The target is ribosome-binding factor A from Prochlorococcus marinus.

Target sequence: MPNNFRLAKVSSLLKKEITLILQNDLENDLIRDYFVNISKIDLSGDLQHCKIYITSTAKETVRKEIVANLNTAKSFIRNNLGKRIEMRRVPEIIFKEDIVLDKGLSVLKLLDELKNKHQDKNYEDKDANS

Starting nanobody, numbered sequentially rather than by an antibody scheme: EVQLVESGGRLVRTGGSLRLSCAASGSTDDINIMGWFRQAPGKEREVVALIQVRNGRTWHADFVKGRFTISRDNAKNTVYLQMNSLKPEDTAVYYCAAQDIFTSAWYWGQGTQVTVSS

Folding the sequences together gives this model.
Amino acid sequence: MPNNFRLAKVSSLLKKEITLILQNDLENDLIRDYFVNISKIDLSGDLQHCKIYITSTAKETVRKEIVANLNTAKSFIRNNLGKRIEMRRVPEIIFKEDIVLDKGLSVLKLLDELKNKHQDKNYEDKDANS
Amino acid sequence: EVQLVESGGRLVRTGGSLRLSCAASGSTDDINIMGWFRQAPGKEREVVALIQVRNGRTWHADFVKGRFTISRDNAKNTVYLQMNSLKPEDTAVYYCAAQDIFTSAWYWGQGTQVTVSS
């Protein structure tokens, strides 16, 4: 079986379960107040190391603090993850700031740009002397 | 696949109130976050308010705090944005958005125009 299917399935499960741990099991005002969210996960091919990319509603200085705070809670998060999934070994985790989405949730507008480009085809109106 | 349909945008006077609605349909069981974004002409799209659908926790941008309130009707898969004390700078197209918990991909509505006149 290709490793990329196994990797994709495990990664999707980890993203969901870590998201639920952050929302429900971690008592942390920075996580709560700034609407912290997982934007993506990078799981190594051997399933031993997991990079977790974080976005939030926070500004730059607070974003670094949030990531540092999450990394101090790695053992707690990893222990809770072990209770939620059946893996031979729970991967080591590290939280990282997602720099590509630095403007938060608003950067994902490429589709609107493509839509506007199509509308530029000079569609005929009724009064083009017609 | 999730479809989002906004409604309620219209012209209102400064100081007025308006309520936007967004109905979600399709594969709604995997929605993690719903929210409202806005885009004024010549400006980037910006987040207005968010709600985590499973625990009900909300967040509002500082520029609308105290004036706008996001809420959700779980039974109808509908989120609302109550907009009070409207200002001309609130003039924008308002978009409903929803995020999938597995992929983090965002679904977007078509947008609804809100115009606040002086």

All structures and effects on binding here are computed predictions, not measurements.

How would you characterise the impact on the bound state of changing the binder's Phe102 to Tyr and Ser104 to Gly, both in CDR3?

Result: The bound state is predicted to be destabilised. Tyr102 still lies against target Ser12 and Lys16 and adds a hydrogen bond to Lys16. Gly104, however, gives up serine's hydrogen bonds to target Lys15 and the Ile38 backbone, and the binder shifts. The starting design remains the parent, the best design so far.

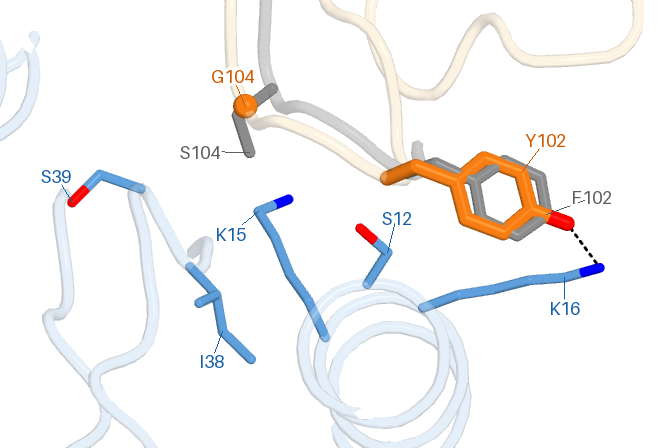
Phe102 to Tyr and Ser104 to Gly, with old side chains gray, new ones orange, and target Ser12, Lys15, Lys16, Ile38 and Ser39 blue. The close-ups each come from a single predicted structure, whose polar contacts are dashed; the discussion ignores those that don't recur across predictions.

Would you label Trp106 to Phe, in CDR3, a gain, a loss or neutral for binding?

Result: Neutral, as modelled. Tryptophan has no steady partner, whereas phenylalanine meets target Leu110. That contact brings no evident benefit, and the parent stays.

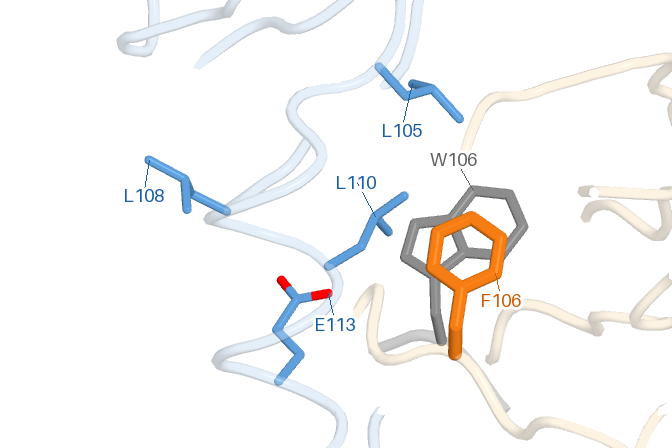
Trp106 to Phe near target Leu105, Leu108 and Leu110.

Say we engineer Phe102 to Leu into the binder. Gain, loss or no real change?

Result: A predicted loss, so the parent stays. Leucine reaches target Lys16 but no longer Ser12, and the pose moves. An aromatic ring probably covers this stretch of helix better.

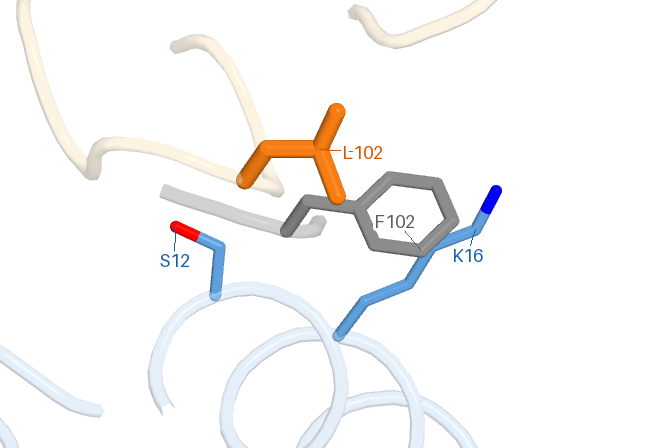
Phe102 to Leu beside target Ser12 and Lys16.

How do Ile33 to Leu in CDR1 and Trp59 to Phe in CDR2 affect the bound state?

Result: The modelled complex is destabilised, and the candidate is dropped. Both positions still touch target Phe35, but Leu33 loses target Asn37, and Phe59, lacking tryptophan's ring NH, loses the hydrogen bond to target Thr57. Either could be responsible.

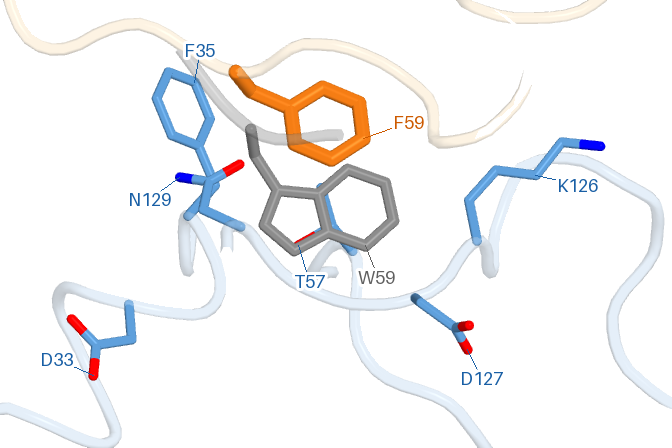
Trp59 to Phe near target Phe35, Thr57 and Asn129.

Is Arg54 to Asn, in CDR2, a gain, a loss or neutral?

Result: A slight predicted gain. Arginine only grazes target Leu20, while asparagine hydrogen-bonds to target Gln23 and Asn24. Binder Asn55 also gains a bond to the Gln23 backbone. A short amide, able to donate and accept hydrogen bonds, seems to suit this polar patch. This candidate becomes the parent.

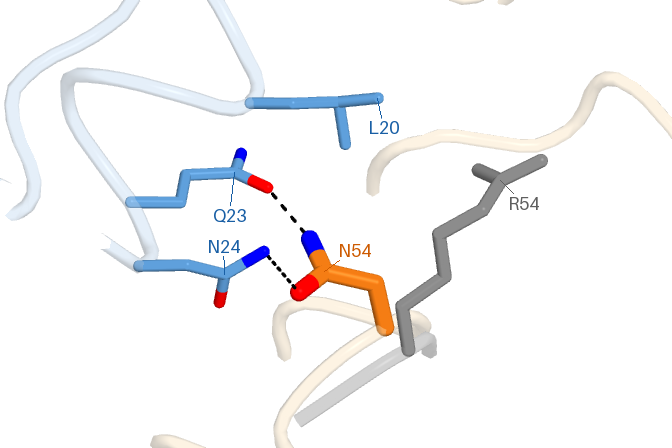
Arg54 to Asn beside target Leu20, Gln23 and Asn24.

Say we put Phe102 to Tyr and Ser104 to Gly into this new parent. Gain, loss or no real change?

Result: A predicted loss, and neither is kept. Tyrosine again adds a hydrogen bond to target Lys16, while glycine forfeits the bond to the target's Ile38 backbone and the contact with Ser39.

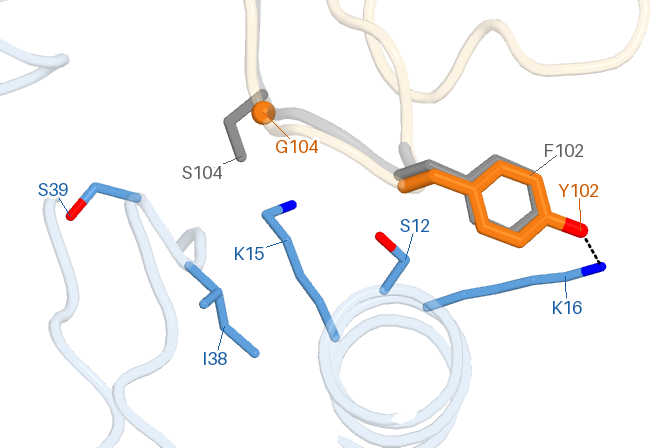
Phe102 to Tyr and Ser104 to Gly near target Lys16, Ile38 and Ser39.

What happens to the bound state with Gln52 to Asn in CDR2 and Asp100 to Asn in CDR3?

Result: It is predicted to be destabilised, so the parent stays. Asn52 keeps target Phe35 and trades packing against Gln23 for a hydrogen bond, while position 100 has no steady partner either way. The binder shifts and its Asn54 loses the bond to target Asn24, which may contribute.

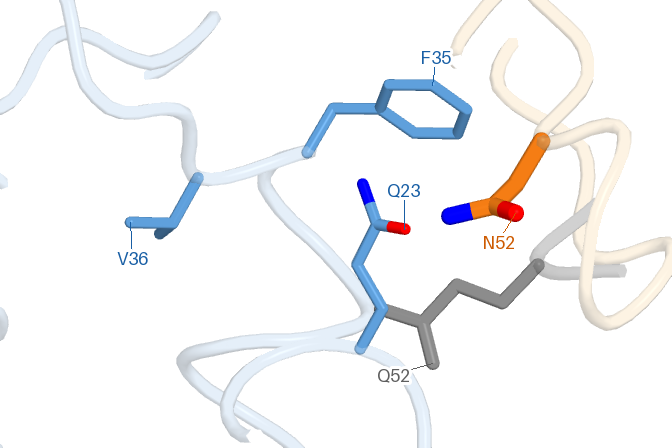
Gln52 to Asn beside target Gln23, Phe35 and Val36.

How would you label Asn32 to Tyr, in CDR1, with Trp106 to Tyr: gain, loss or neutral?

Result: A large predicted loss, and the pair is discarded. In the parent, Asn32 hydrogen-bonds to target Gln23 and Asn37, while Trp106 only brushes target Leu105. A bulky ring at 32 might disrupt those bonds, but this candidate cannot be placed reliably enough to tell.

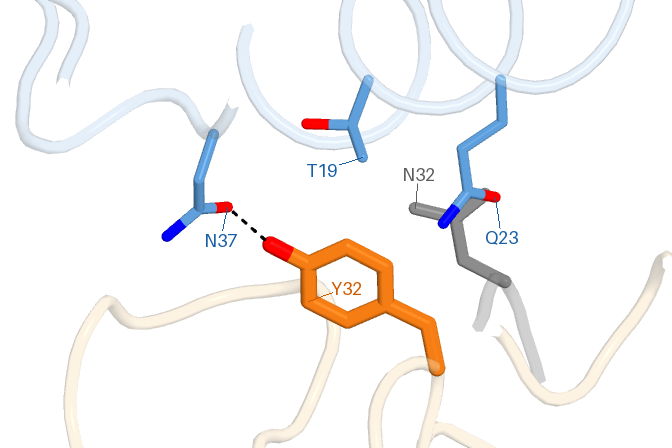
Asn32 to Tyr near target Thr19, Gln23 and Asn37.

Say we introduce Ile33 to Met along with Arg57 to Gln in CDR2. Does binding change?

Result: No real change is predicted, and the parent stays. Methionine preserves the packing against target Phe35 and Asn37. Glutamine removes a positive charge beside target Arg32 and bonds to its backbone, but hydrogen bonds lost elsewhere, including binder Asn32 to target Asn37, may offset that.

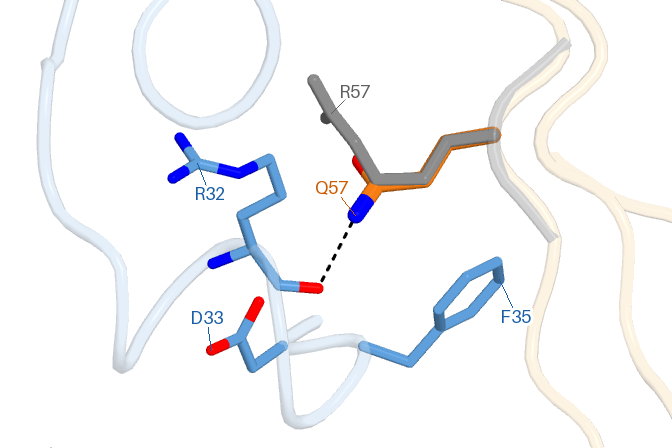
Arg57 to Gln near target Arg32, Asp33 and Phe35, with the old binder overlaid on the new pose.

How would you characterise the impact of Gln52 to His on the bound state?

Result: The modelled bound state is essentially unaltered, so Gln52 stays. Histidine still rests against target Gln23 and Phe35. It gains a hydrogen bond to Gln23 as binder Asn54 loses its own, plausibly an even exchange.

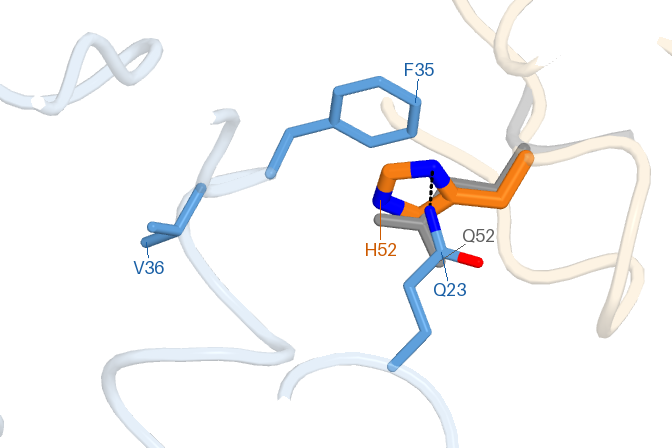
Gln52 to His beside target Gln23, Phe35 and Val36.

Is Ser104 to Gly alone a gain, a loss or neutral?

Result: A predicted loss, so serine stays. The hydrogen bond to the target's Ile38 backbone and the packing against Ser39 disappear, and the binder moves. This substitution could thus account for the earlier losses alongside Tyr102.

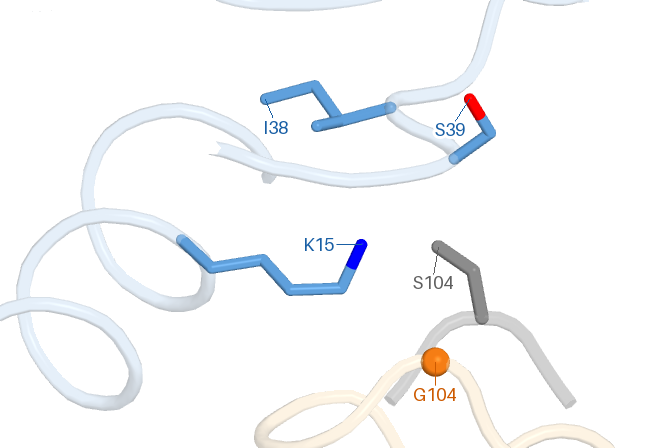
Ser104 to Gly beside target Lys15, Ile38 and Ser39.

Say we combine Asp100 to Asn with Phe102 to Tyr. Gain, loss or no real change?

Result: A slight predicted gain, and both enter the parent. Tyr102 keeps the ring's contacts with target Ser12 and Lys16, adding hydrogen bonds to Lys16 and, through its backbone, Lys15. Asn100 removes a charge but still has no steady partner. The new bonds are a plausible cause, though neither substitution is tested alone.

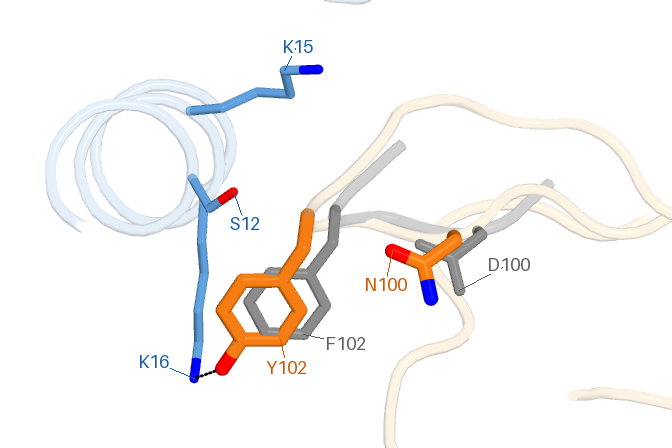
Phe102 to Tyr and Asp100 to Asn near target Ser12, Lys15 and Lys16.

How does the bound state respond to Asn32 to Tyr with Tyr102 to Glu?

Result: It is predicted to be greatly destabilised, and the parent stays. The candidate removes both the amide that bonds to target Gln23 and Asn37 and the ring covering Ser12 and Lys16. No trustworthy pose emerges, although glutamate might seem a match for the nearby lysines.

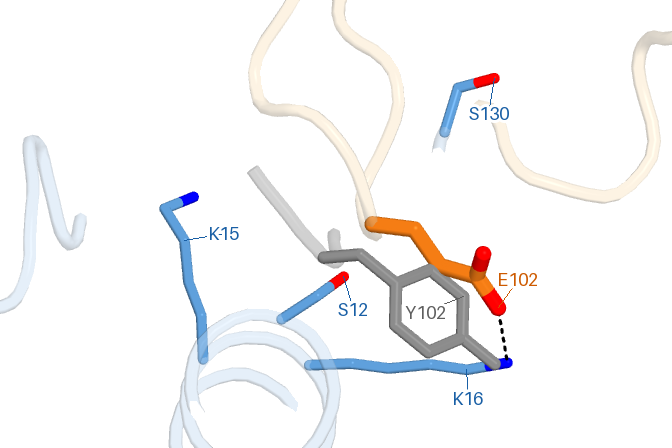
Tyr102 to Glu near target Ser12, Lys15 and Lys16.

Would you label Trp59 to Lys with Ile101 to Ser, the latter in CDR3, a gain, a loss or neutral?

Result: A large predicted loss, and neither is kept. The parent's Trp59 lies against target Phe35 and Thr57, and its Ile101 against target Lys16, Thr19 and Leu20. The new pose is uncertain, but polar replacements presumably sacrifice hydrophobic packing.

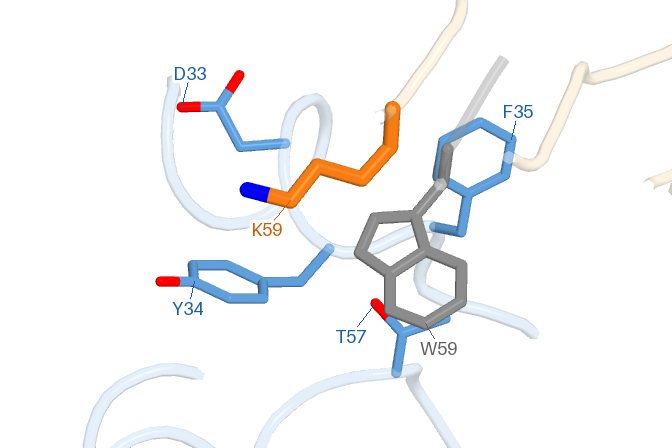
Trp59 to Lys near target Asp33, Phe35 and Thr57.

Say we engineer Leu50 to Phe and Asn54 to Leu into CDR2. Gain, loss or no real change?

Result: A predicted loss, so the parent stays. Phe50 keeps target Phe35 and adds Thr57 and Val107 in a shifted pose, but the Leu54 side chain cannot hydrogen-bond to target Gln23 and Asn24. Either the lost bonds or the added bulk could be the cause.

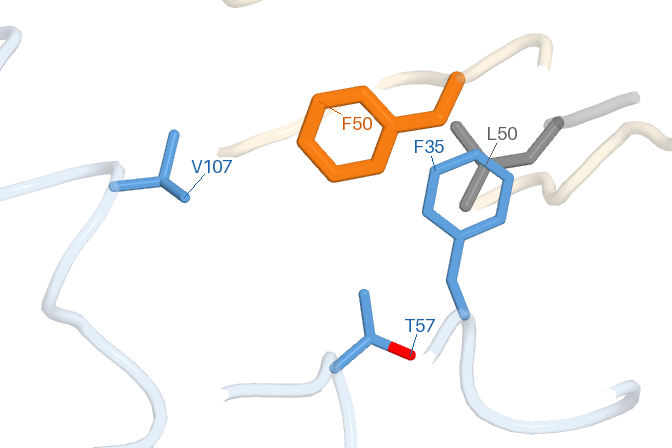
Leu50 to Phe beside target Phe35, Thr57 and Val107.

How would you characterise the impact of Trp59 to Thr with Ile101 to Ser?

Result: The modelled bound state is greatly destabilised, and the parent stays. With no dependable pose, the new contacts are unknown. These small polar side chains probably cannot replace the packing against target Phe35 and Leu20, though their separate effects remain unresolved.

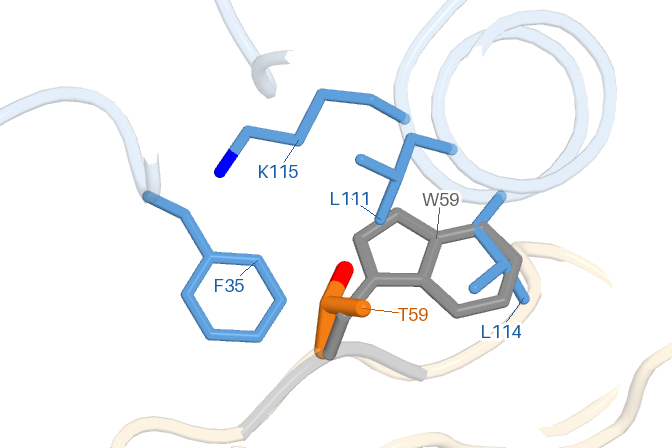
Trp59 to Thr near target Phe35, Leu111 and Leu114, with the old binder overlaid on the new pose.

Is Gln99 to Glu with Ser104 to Gly, both in CDR3, a gain, a loss or neutral?

Result: A predicted gain, and both carry forward. Gln99 only skims target Asn37 and Ile38, whereas Glu99 forms a salt bridge with target Lys15 and a hydrogen bond to Asn37. The pose shifts, and binder Ile101 takes over from Tyr102 and Thr103 in bonding through its backbone to target Lys15. Glycine again loses the bond to target Ile38 and is unfavourable alone in an earlier parent, so glutamate is the likelier source of the gain.

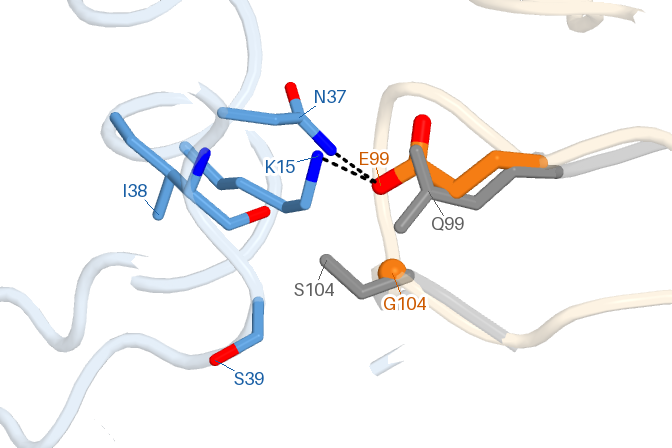
Gln99 to Glu and Ser104 to Gly near target Lys15, Asn37, Ile38 and Ser39.

Say we introduce Arg57 to Lys and Gly104 to Ser. Gain, loss or no real change?

Result: No real change is predicted, so the parent stays. Lysine meets target Phe35 and bonds to the backbones of Ile31, Arg32 and Tyr34, while serine bonds again to target Lys15 and the Ile38 backbone. The pose shifts and binder Asn54 loses target Asn24, but the contacts do not fully explain the tie.

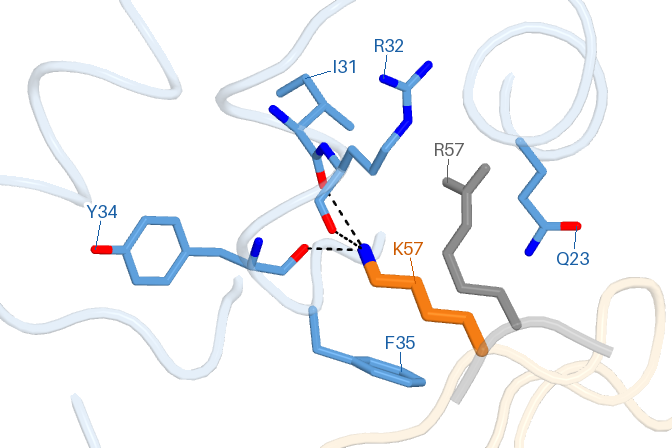
Arg57 to Lys near target Ile31, Arg32, Tyr34 and Phe35.

The best design overall carries Arg54 to Asn, Gln99 to Glu, Asp100 to Asn, Phe102 to Tyr and Ser104 to Gly. It is predicted to bind far better than the start, with a confidently modelled interface.

Final sequence: EVQLVESGGRLVRTGGSLRLSCAASGSTDDINIMGWFRQAPGKEREVVALIQVNNGRTWHADFVKGRFTISRDNAKNTVYLQMNSLKPEDTAVYYCAAENIYTGAWYWGQGTQVTVSS

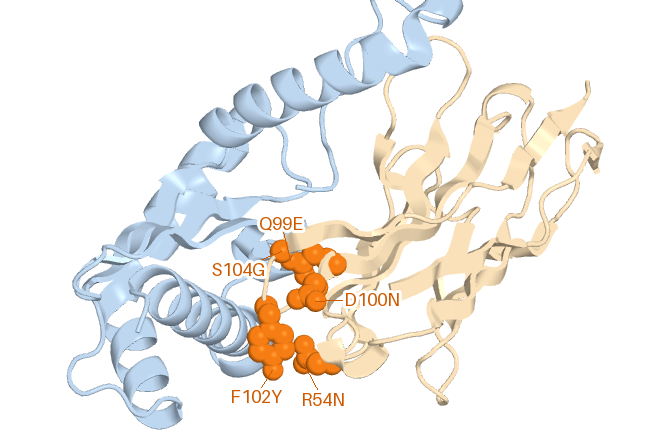
The final complex, with the target pale blue, the binder pale orange and the substituted side chains as orange spheres.

What does this target want from a binder? The predictions favour hydrophobic side chains at binder positions 33, 50 and 59 around target Phe35, with Trp59 also bonding to target Thr57. Along the target's helix, they favour Ile101 and an aromatic ring at 102. Short amides at 32 and 54 suit target Gln23, Asn24 and Asn37, and glutamate at 99 pairs with target Lys15. Binder positions 57 and 106 appear more tolerant, 52 accepts glutamine or histidine, and Ser104 seems dispensable only once Glu99 is present. The predictions argue against leucine at 102, and most strongly against candidates with tyrosine at 32 or with polar replacements for both Trp59 and Ile101.